Nanobody design against a DUF1488 protein

The target was a DUF1488 domain-containing protein from Caulifigura coniformis, possibly a single domain of the full protein. The site lay mainly on its helices, with a few loop residues alongside.

Target sequence: MRIGMLPLEKQVVFHRDERWIEKDQAMGVTVEVAGRRVTCLVSEDVLKTHFGSLRIGRFQAFRENRQQIEEVIARKIQPGETALQLGLTDFEDSADFIPWER

Starting nanobody: QVQLQESGGGLVQSGGSLRLSCAASRNILDFVVMGWYRQAPGNQRELVASIFSDGSTLYVDSVKGRFTISRDIAENTVYLQMNSLNPEDTAVYYCKGQLFERGPLKRYWGKGTQVTVSS

Numbering runs sequentially along each chain and follows no antibody scheme. All structures were predicted, and every outcome was computed from them rather than measured. Each mutant was built on the best design so far, called the reference, and compared with it.

The first mutant carried Ser50Pro in CDR2. The starting nanobody could not be placed reliably on the target, so Ser50 had no known partner. The change was expected to enhance affinity greatly, and this mutant became the reference. Pro50 rested against the target's Thr49. Its rigid, nonpolar ring may have both covered the threonine and steadied the start of CDR2.

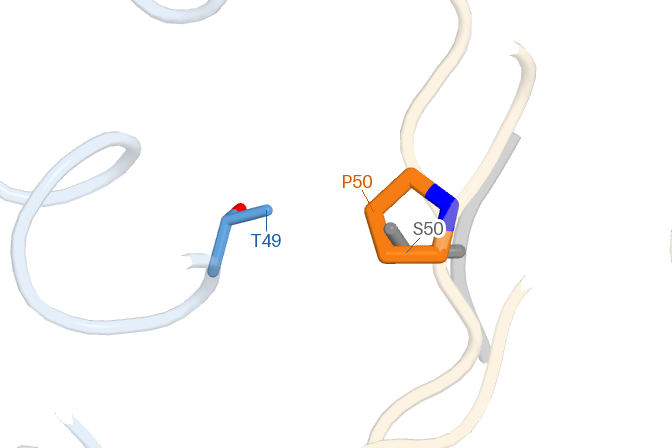
Ser50Pro beside the target's Thr49, with the old side chain gray, the new one orange and target residues blue. In every panel, a dashed line is a polar contact in that particular model; the text goes by what most predictions agree on, which may be fewer bonds.

Tyr108Asp changed a CDR3 residue that had no consistent contact with the target. The mutant ranked lower. Asp108 found no partner either, but the pose moved. The nanobody lost contacts with the target's Gly52 and Thr49 and gained one with Thr89, while its Arg102 formed a salt bridge with the target's Glu64 but approached the like-charged Arg55. The tyrosine may have helped indirectly, by supporting CDR3.

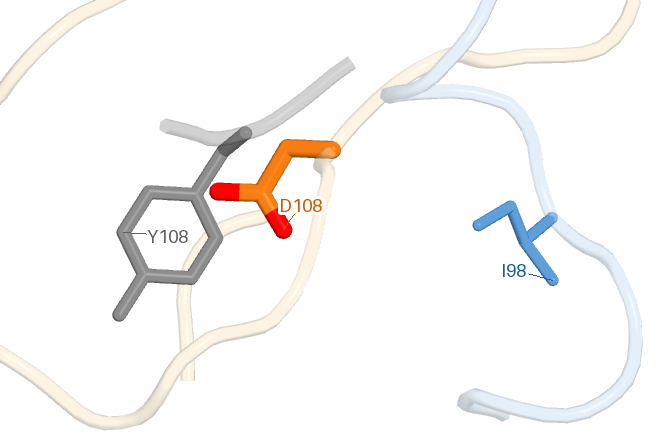
Tyr108Asp, shown with the target's Ile98.

Next came Asp30Pro in CDR1 with Phe100Thr in CDR3. Asp30 only grazed the target's Arg55, whereas Phe100 lay across its Gly52, Arg55 and Ile56. The modelled interaction became much weaker. Pro30 still grazed Arg55, and Thr100 kept Arg55 and Ile56 but no longer reached Gly52. Losing the broad ring was a plausible cause, though the proline could also have disturbed CDR1.

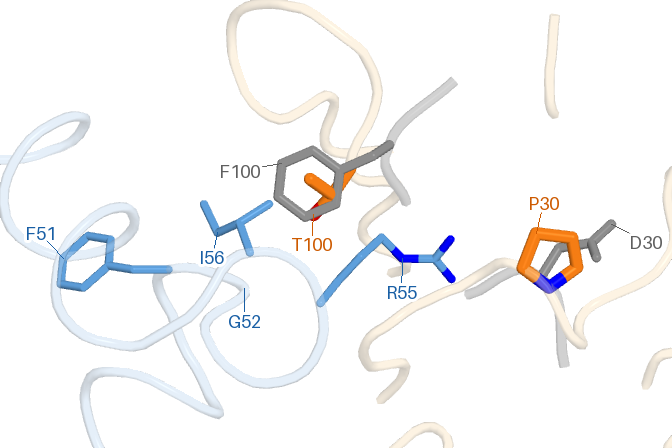
Phe100Thr and Asp30Pro with the target's Phe51, Gly52, Arg55 and Ile56.

Pro50Thr replaced the proline on the target's Thr49, and Tyr108Trp enlarged a residue with no steady partner. The calculation strongly disfavored the pair and gave no dependable pose. This resembled the start, which also had a hydroxyl side chain at position 50, but the tryptophan may have contributed.

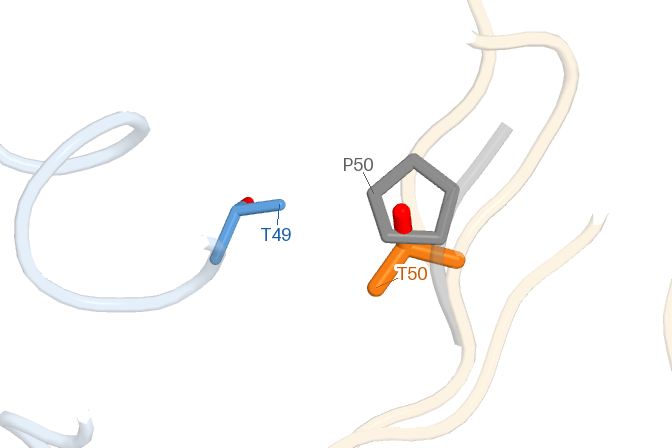
Pro50Thr beside the target's Thr49.

Lys96Gln and Arg107Glu altered two CDR3 charges. Lys96 formed a salt bridge with the target's Asp93, while Arg107 formed one with its Asp96 and hydrogen-bonded to its His50 backbone. The mutant underperformed badly in silico and could not be placed with confidence. Removing two positive charges and adding a negative one probably suited this acidic loop poorly.

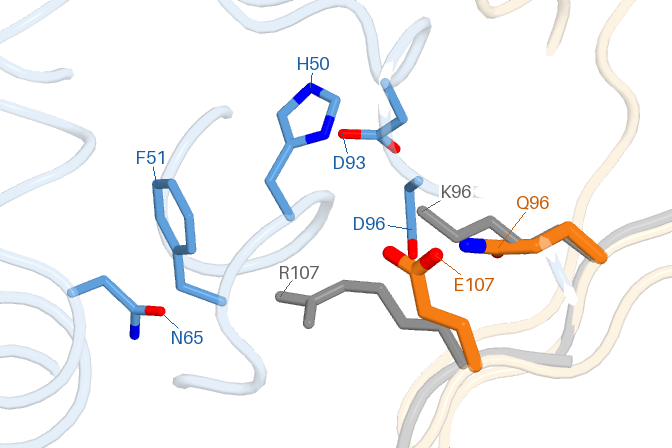
Arg107Glu and Lys96Gln laid onto the reference pose, with the target's His50, Asp93 and Asp96.

Phe52Asp in CDR2 was combined with Leu105Tyr in CDR3. Phe52 sat against the target's Lys48, Thr49 and Leu54, and Leu105 against its Phe51. Predicted affinity fell sharply, and no reliable pose emerged. Aspartate is costly to bury and would cover little of that patch, although the tyrosine might also have fitted poorly.

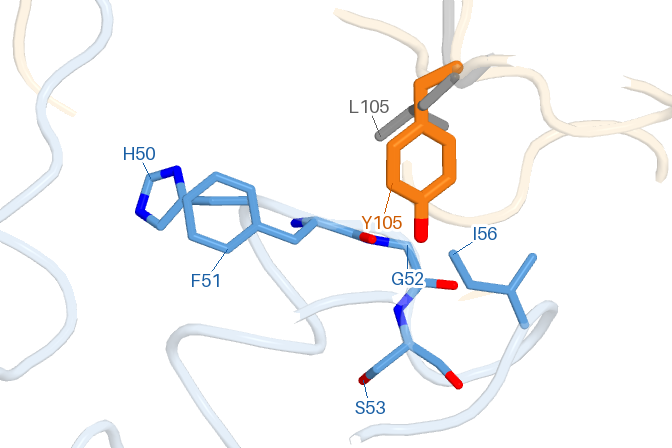
Leu105Tyr laid onto the reference pose, near the target's His50, Phe51 and Ile56.

Pro50Gly and Leu58Pro both fell in CDR2, where Pro50 touched the target's Thr49 and Leu58 its Asp45 and Leu88. This mutant ranked far lower, with an uncertain pose. Glycine offers no side chain, and proline can disrupt a strand, so either might have unsettled the binding surface.

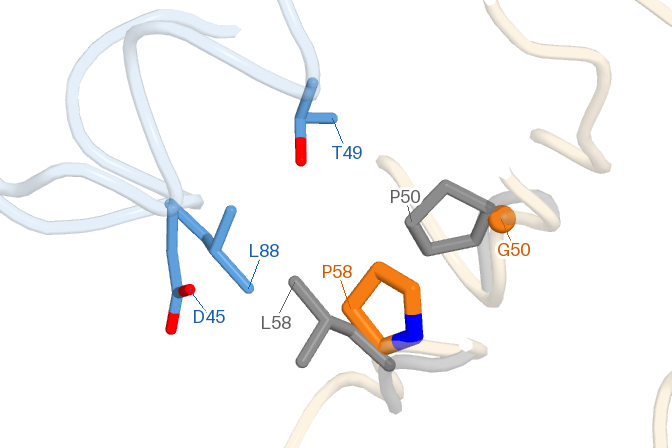
Leu58Pro and Pro50Gly laid onto the reference pose, with the target's Asp45, Thr49 and Leu88.

Phe52Thr and Leu105Gln revisited the residues covering the target's Lys48, Thr49 and Leu54, and its Phe51. They were expected to reduce affinity greatly, and the nanobody had no trustworthy placement. Both swapped nonpolar side chains for polar ones, suggesting that at least one position needed hydrophobic contact.

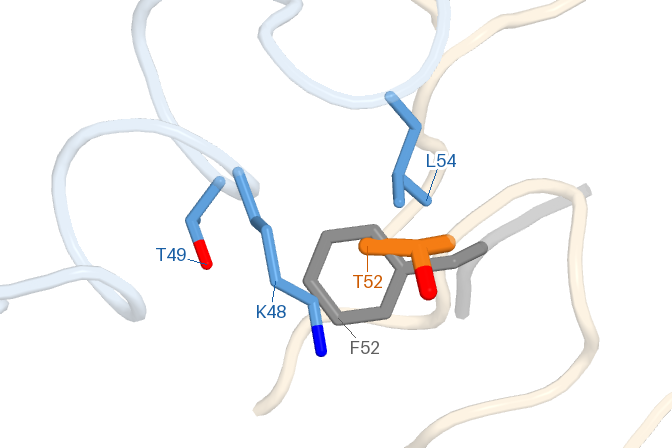
Phe52Thr with the target's Lys48, Thr49 and Leu54.

Phe52Leu was then paired with Ser53Ile, whose serine had only brushed the target's Arg55. The calculation favored this mutant, which became the reference. Leu52 kept the phenylalanine's contacts with the target's Lys48 and Leu54, and Ile53 also leaned on Leu54. The target's Thr49 lost the nanobody's residues 47 and 52 but gained its Val33. Two aliphatic side chains may have enclosed Leu54 better, though neither was tested alone.

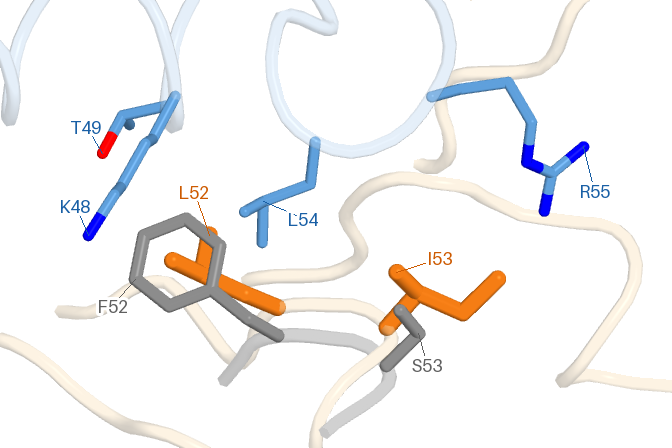
Phe52Leu and Ser53Ile with the target's Lys48, Thr49, Leu54 and Arg55.

Val32Asn in CDR1 came with Ile53Met. Val32 touched the target's Gly52, Leu54 and Arg55, and Ile53 its Leu54. The modelled interaction grew far weaker. Met53 reached both Leu54 and Arg55, and the nanobody's Val60 met the target's Thr89, but Asn32 merely skimmed Lys48, Gly52 and Arg55. The loss of valine's snug nonpolar fit seemed the likelier cause.

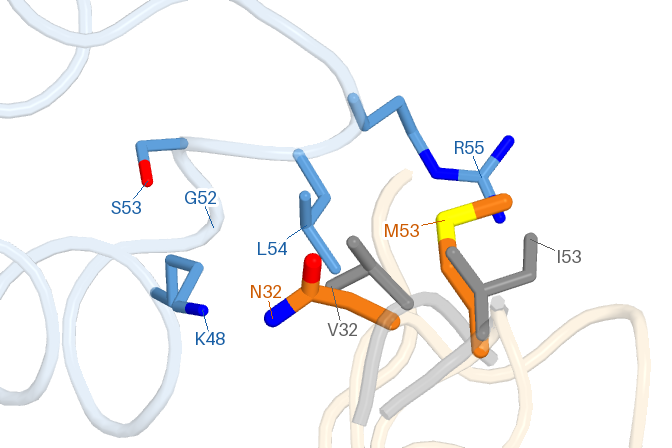
Val32Asn and Ile53Met with the target's Lys48, Gly52, Leu54 and Arg55.

Pro50Val and Leu52Phe changed the residues lying on the target's Thr49 and on its Lys48 and Leu54, respectively. The mutant ranked much lower. Phe52 regained its earlier contacts, while Val50 hardly met Thr49. Since phenylalanine had served in an earlier reference, suspicion fell on the valine, hinting that proline offered shape as well as hydrophobicity.

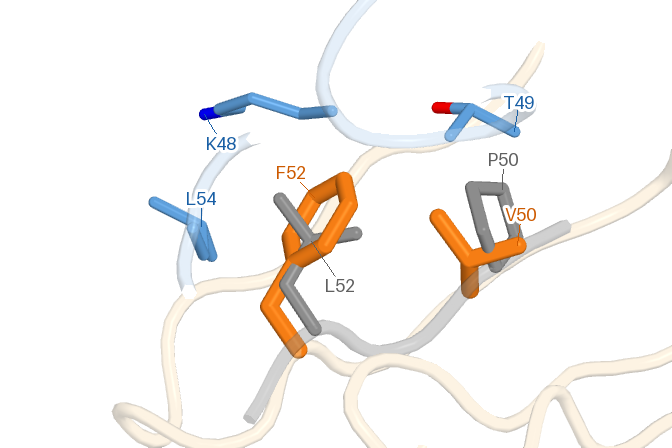
Leu52Phe and Pro50Val with the target's Lys48, Thr49 and Leu54.

Leu29Ser in CDR1 accompanied Gln98Ser in CDR3. Leu29 lightly touched the target's Arg55, and Gln98 hydrogen-bonded to its Thr49 backbone. This mutant outperformed the reference in silico and replaced it. Neither serine made a steady contact, but the nanobody's Asp54 now met the target's Leu54, and its Val60 met Thr89. Smaller side chains may have let the surfaces settle together, though the contacts did not clearly explain the gain.

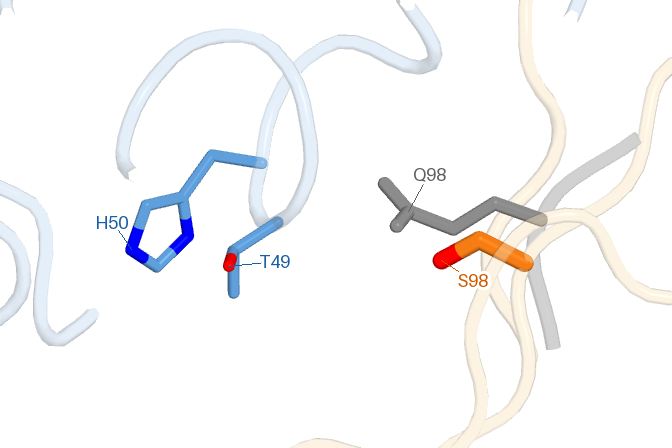
Gln98Ser near the target's Thr49 and His50.

Phe100Glu, on its own, replaced the ring spanning the target's Gly52, Arg55 and Ile56. It was strongly disfavored by the calculation. Glu100 formed a salt bridge with Arg55, but the ring's contacts vanished and the pose shifted, bringing the nanobody's Arg107 against the target's Asp96. An exposed charge pair apparently could not replace broad nonpolar packing.

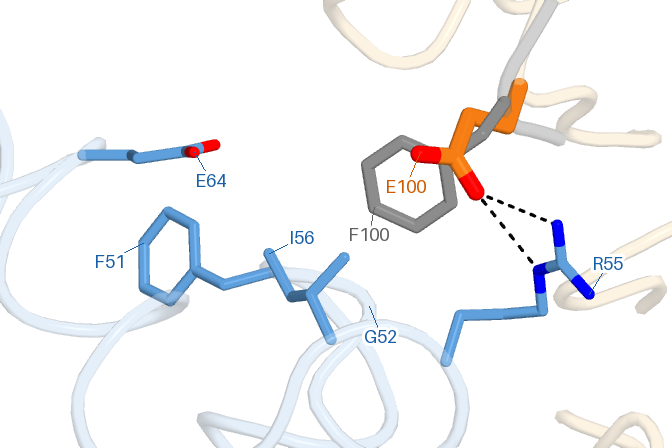
Phe100Glu with the target's Gly52, Arg55, Ile56 and Glu64.

Val33Trp and Leu58Asn changed a CDR1 residue on the target's Thr49 and the CDR2 leucine on its Asp45 and Leu88. Expected affinity dropped steeply, and the pose became unreliable. Tryptophan may have been too large beside the helix, while asparagine gave up nonpolar surface.

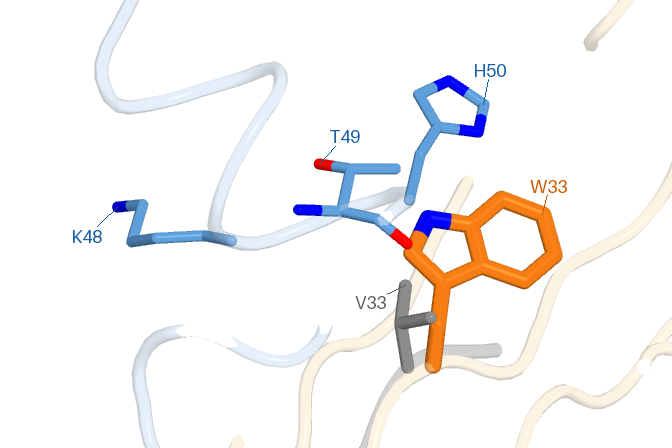
Val33Trp with the target's Lys48, Thr49 and His50.

Leu58Asn appeared again with Ile53Leu, whose isoleucine lay on the target's Leu54. The mutant ranked lower. Leu53 only grazed Leu54, Asn58 kept the target's Leu88 but lost Asp45, and the nanobody's Val60 left Thr89. Both positions seemed to fit more loosely. Because a pose survived with Asn58 here, the tryptophan probably contributed to the previous, larger loss.

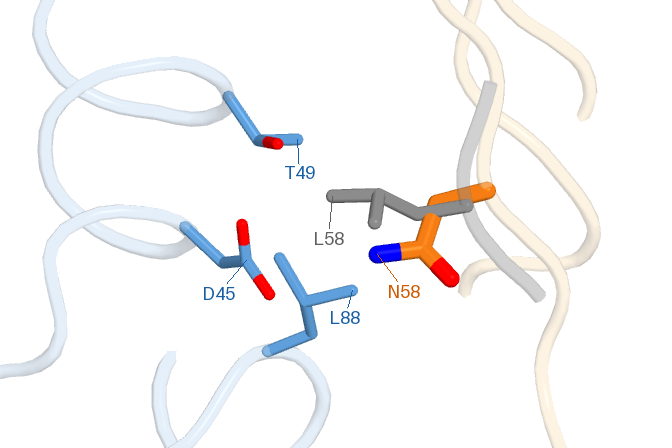
Leu58Asn with the target's Asp45, Thr49 and Leu88.

Leu52Tyr alone changed the leucine against the target's Lys48 and Leu54. The modelled interaction became weaker. Tyr52 kept both partners and added packing and a hydrogen bond with the target's Thr49, while the nanobody's framework gained contacts with the target's Glu92 and Phe97. However, the nanobody's Asp54 and Val60 lost their partners. The longer, hydroxyl-bearing ring may have shifted the fit at a greater cost than its new bond repaid.

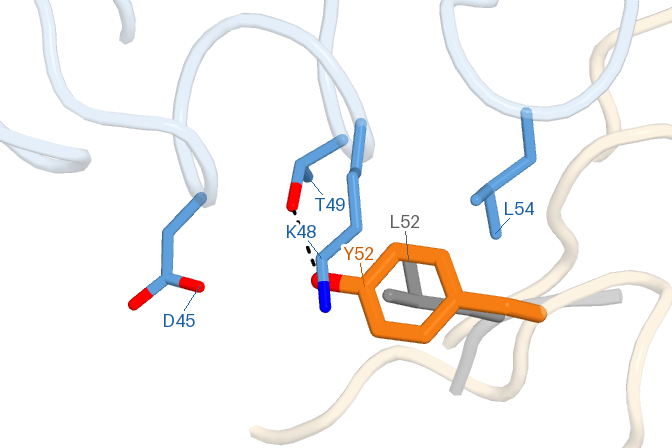
Leu52Tyr with the target's Asp45, Lys48, Thr49 and Leu54.

Leu105Lys and Arg107Leu moved a positive charge along CDR3. Leu105 touched the target's Phe51, and Arg107 hydrogen-bonded to its His50 backbone. The mutant underperformed in silico. Lys105 took over the backbone bond but lost Phe51, and Leu107 lay against the target's Asp93 and Asp96. The exchange probably mismatched both positions, uncovering an aromatic ring and placing a nonpolar group beside acids.

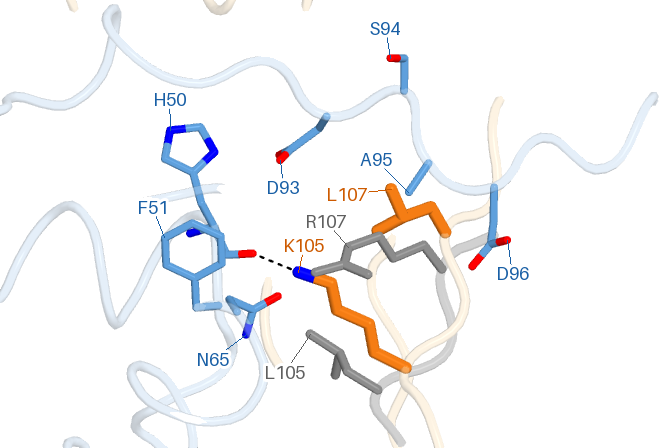
Arg107Leu and Leu105Lys with the target's His50, Phe51, Asp93 and Asp96.

The best design was therefore the twelfth mutant, carrying Leu29Ser, Ser50Pro, Phe52Leu, Ser53Ile and Gln98Ser. It ranked far above the start and had a confidently predicted interface.

Final nanobody: QVQLQESGGGLVQSGGSLRLSCAASRNISDFVVMGWYRQAPGNQRELVAPILIDGSTLYVDSVKGRFTISRDIAENTVYLQMNSLNPEDTAVYYCKGSLFERGPLKRYWGKGTQVTVSS

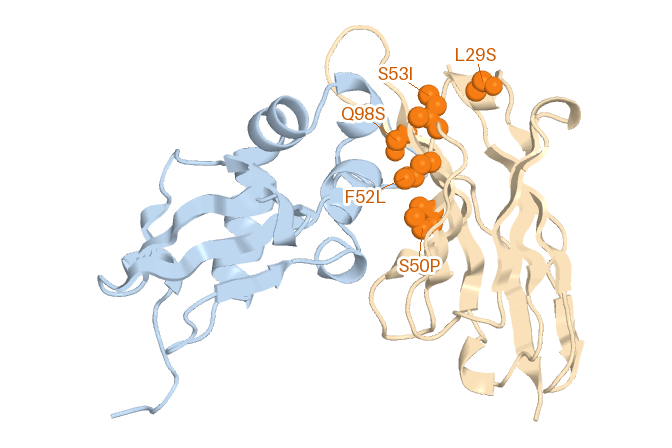
The final complex, with the target pale blue, the nanobody pale orange and the changed side chains as orange spheres.

The predictions favored a largely nonpolar surface fitted to the target's Asp45 to Ile56 stretch. In CDR2, that meant rigid Pro50 on the target's Thr49, aliphatic Leu52 and Ile53 around its Leu54, and Leu58 against its Asp45 and Leu88. Small valines at nanobody positions 32 and 33 met the target's Gly52 and Thr49, and framework Leu47 and Val60 met its Leu88 and Thr89. In CDR3, the calculations favored aromatic Phe100 over the target's Gly52, Arg55 and Ile56, Leu105 on its Phe51, and positive Arg107 at its His50 backbone, near the acidic loop. Serines were accepted at nanobody positions 29 and 98.

The predictions argued against replacing Pro50, putting polar groups on the nonpolar patches, adding bulk at position 33, stripping positive charge from CDR3, or trading close packing for a single salt bridge or hydrogen bond. The evidence was clearest for nanobody positions 50, 52 and 100, and for keeping an aspartate out of position 108, since these were changed alone. The other preferences were inferred from paired changes or from contacts.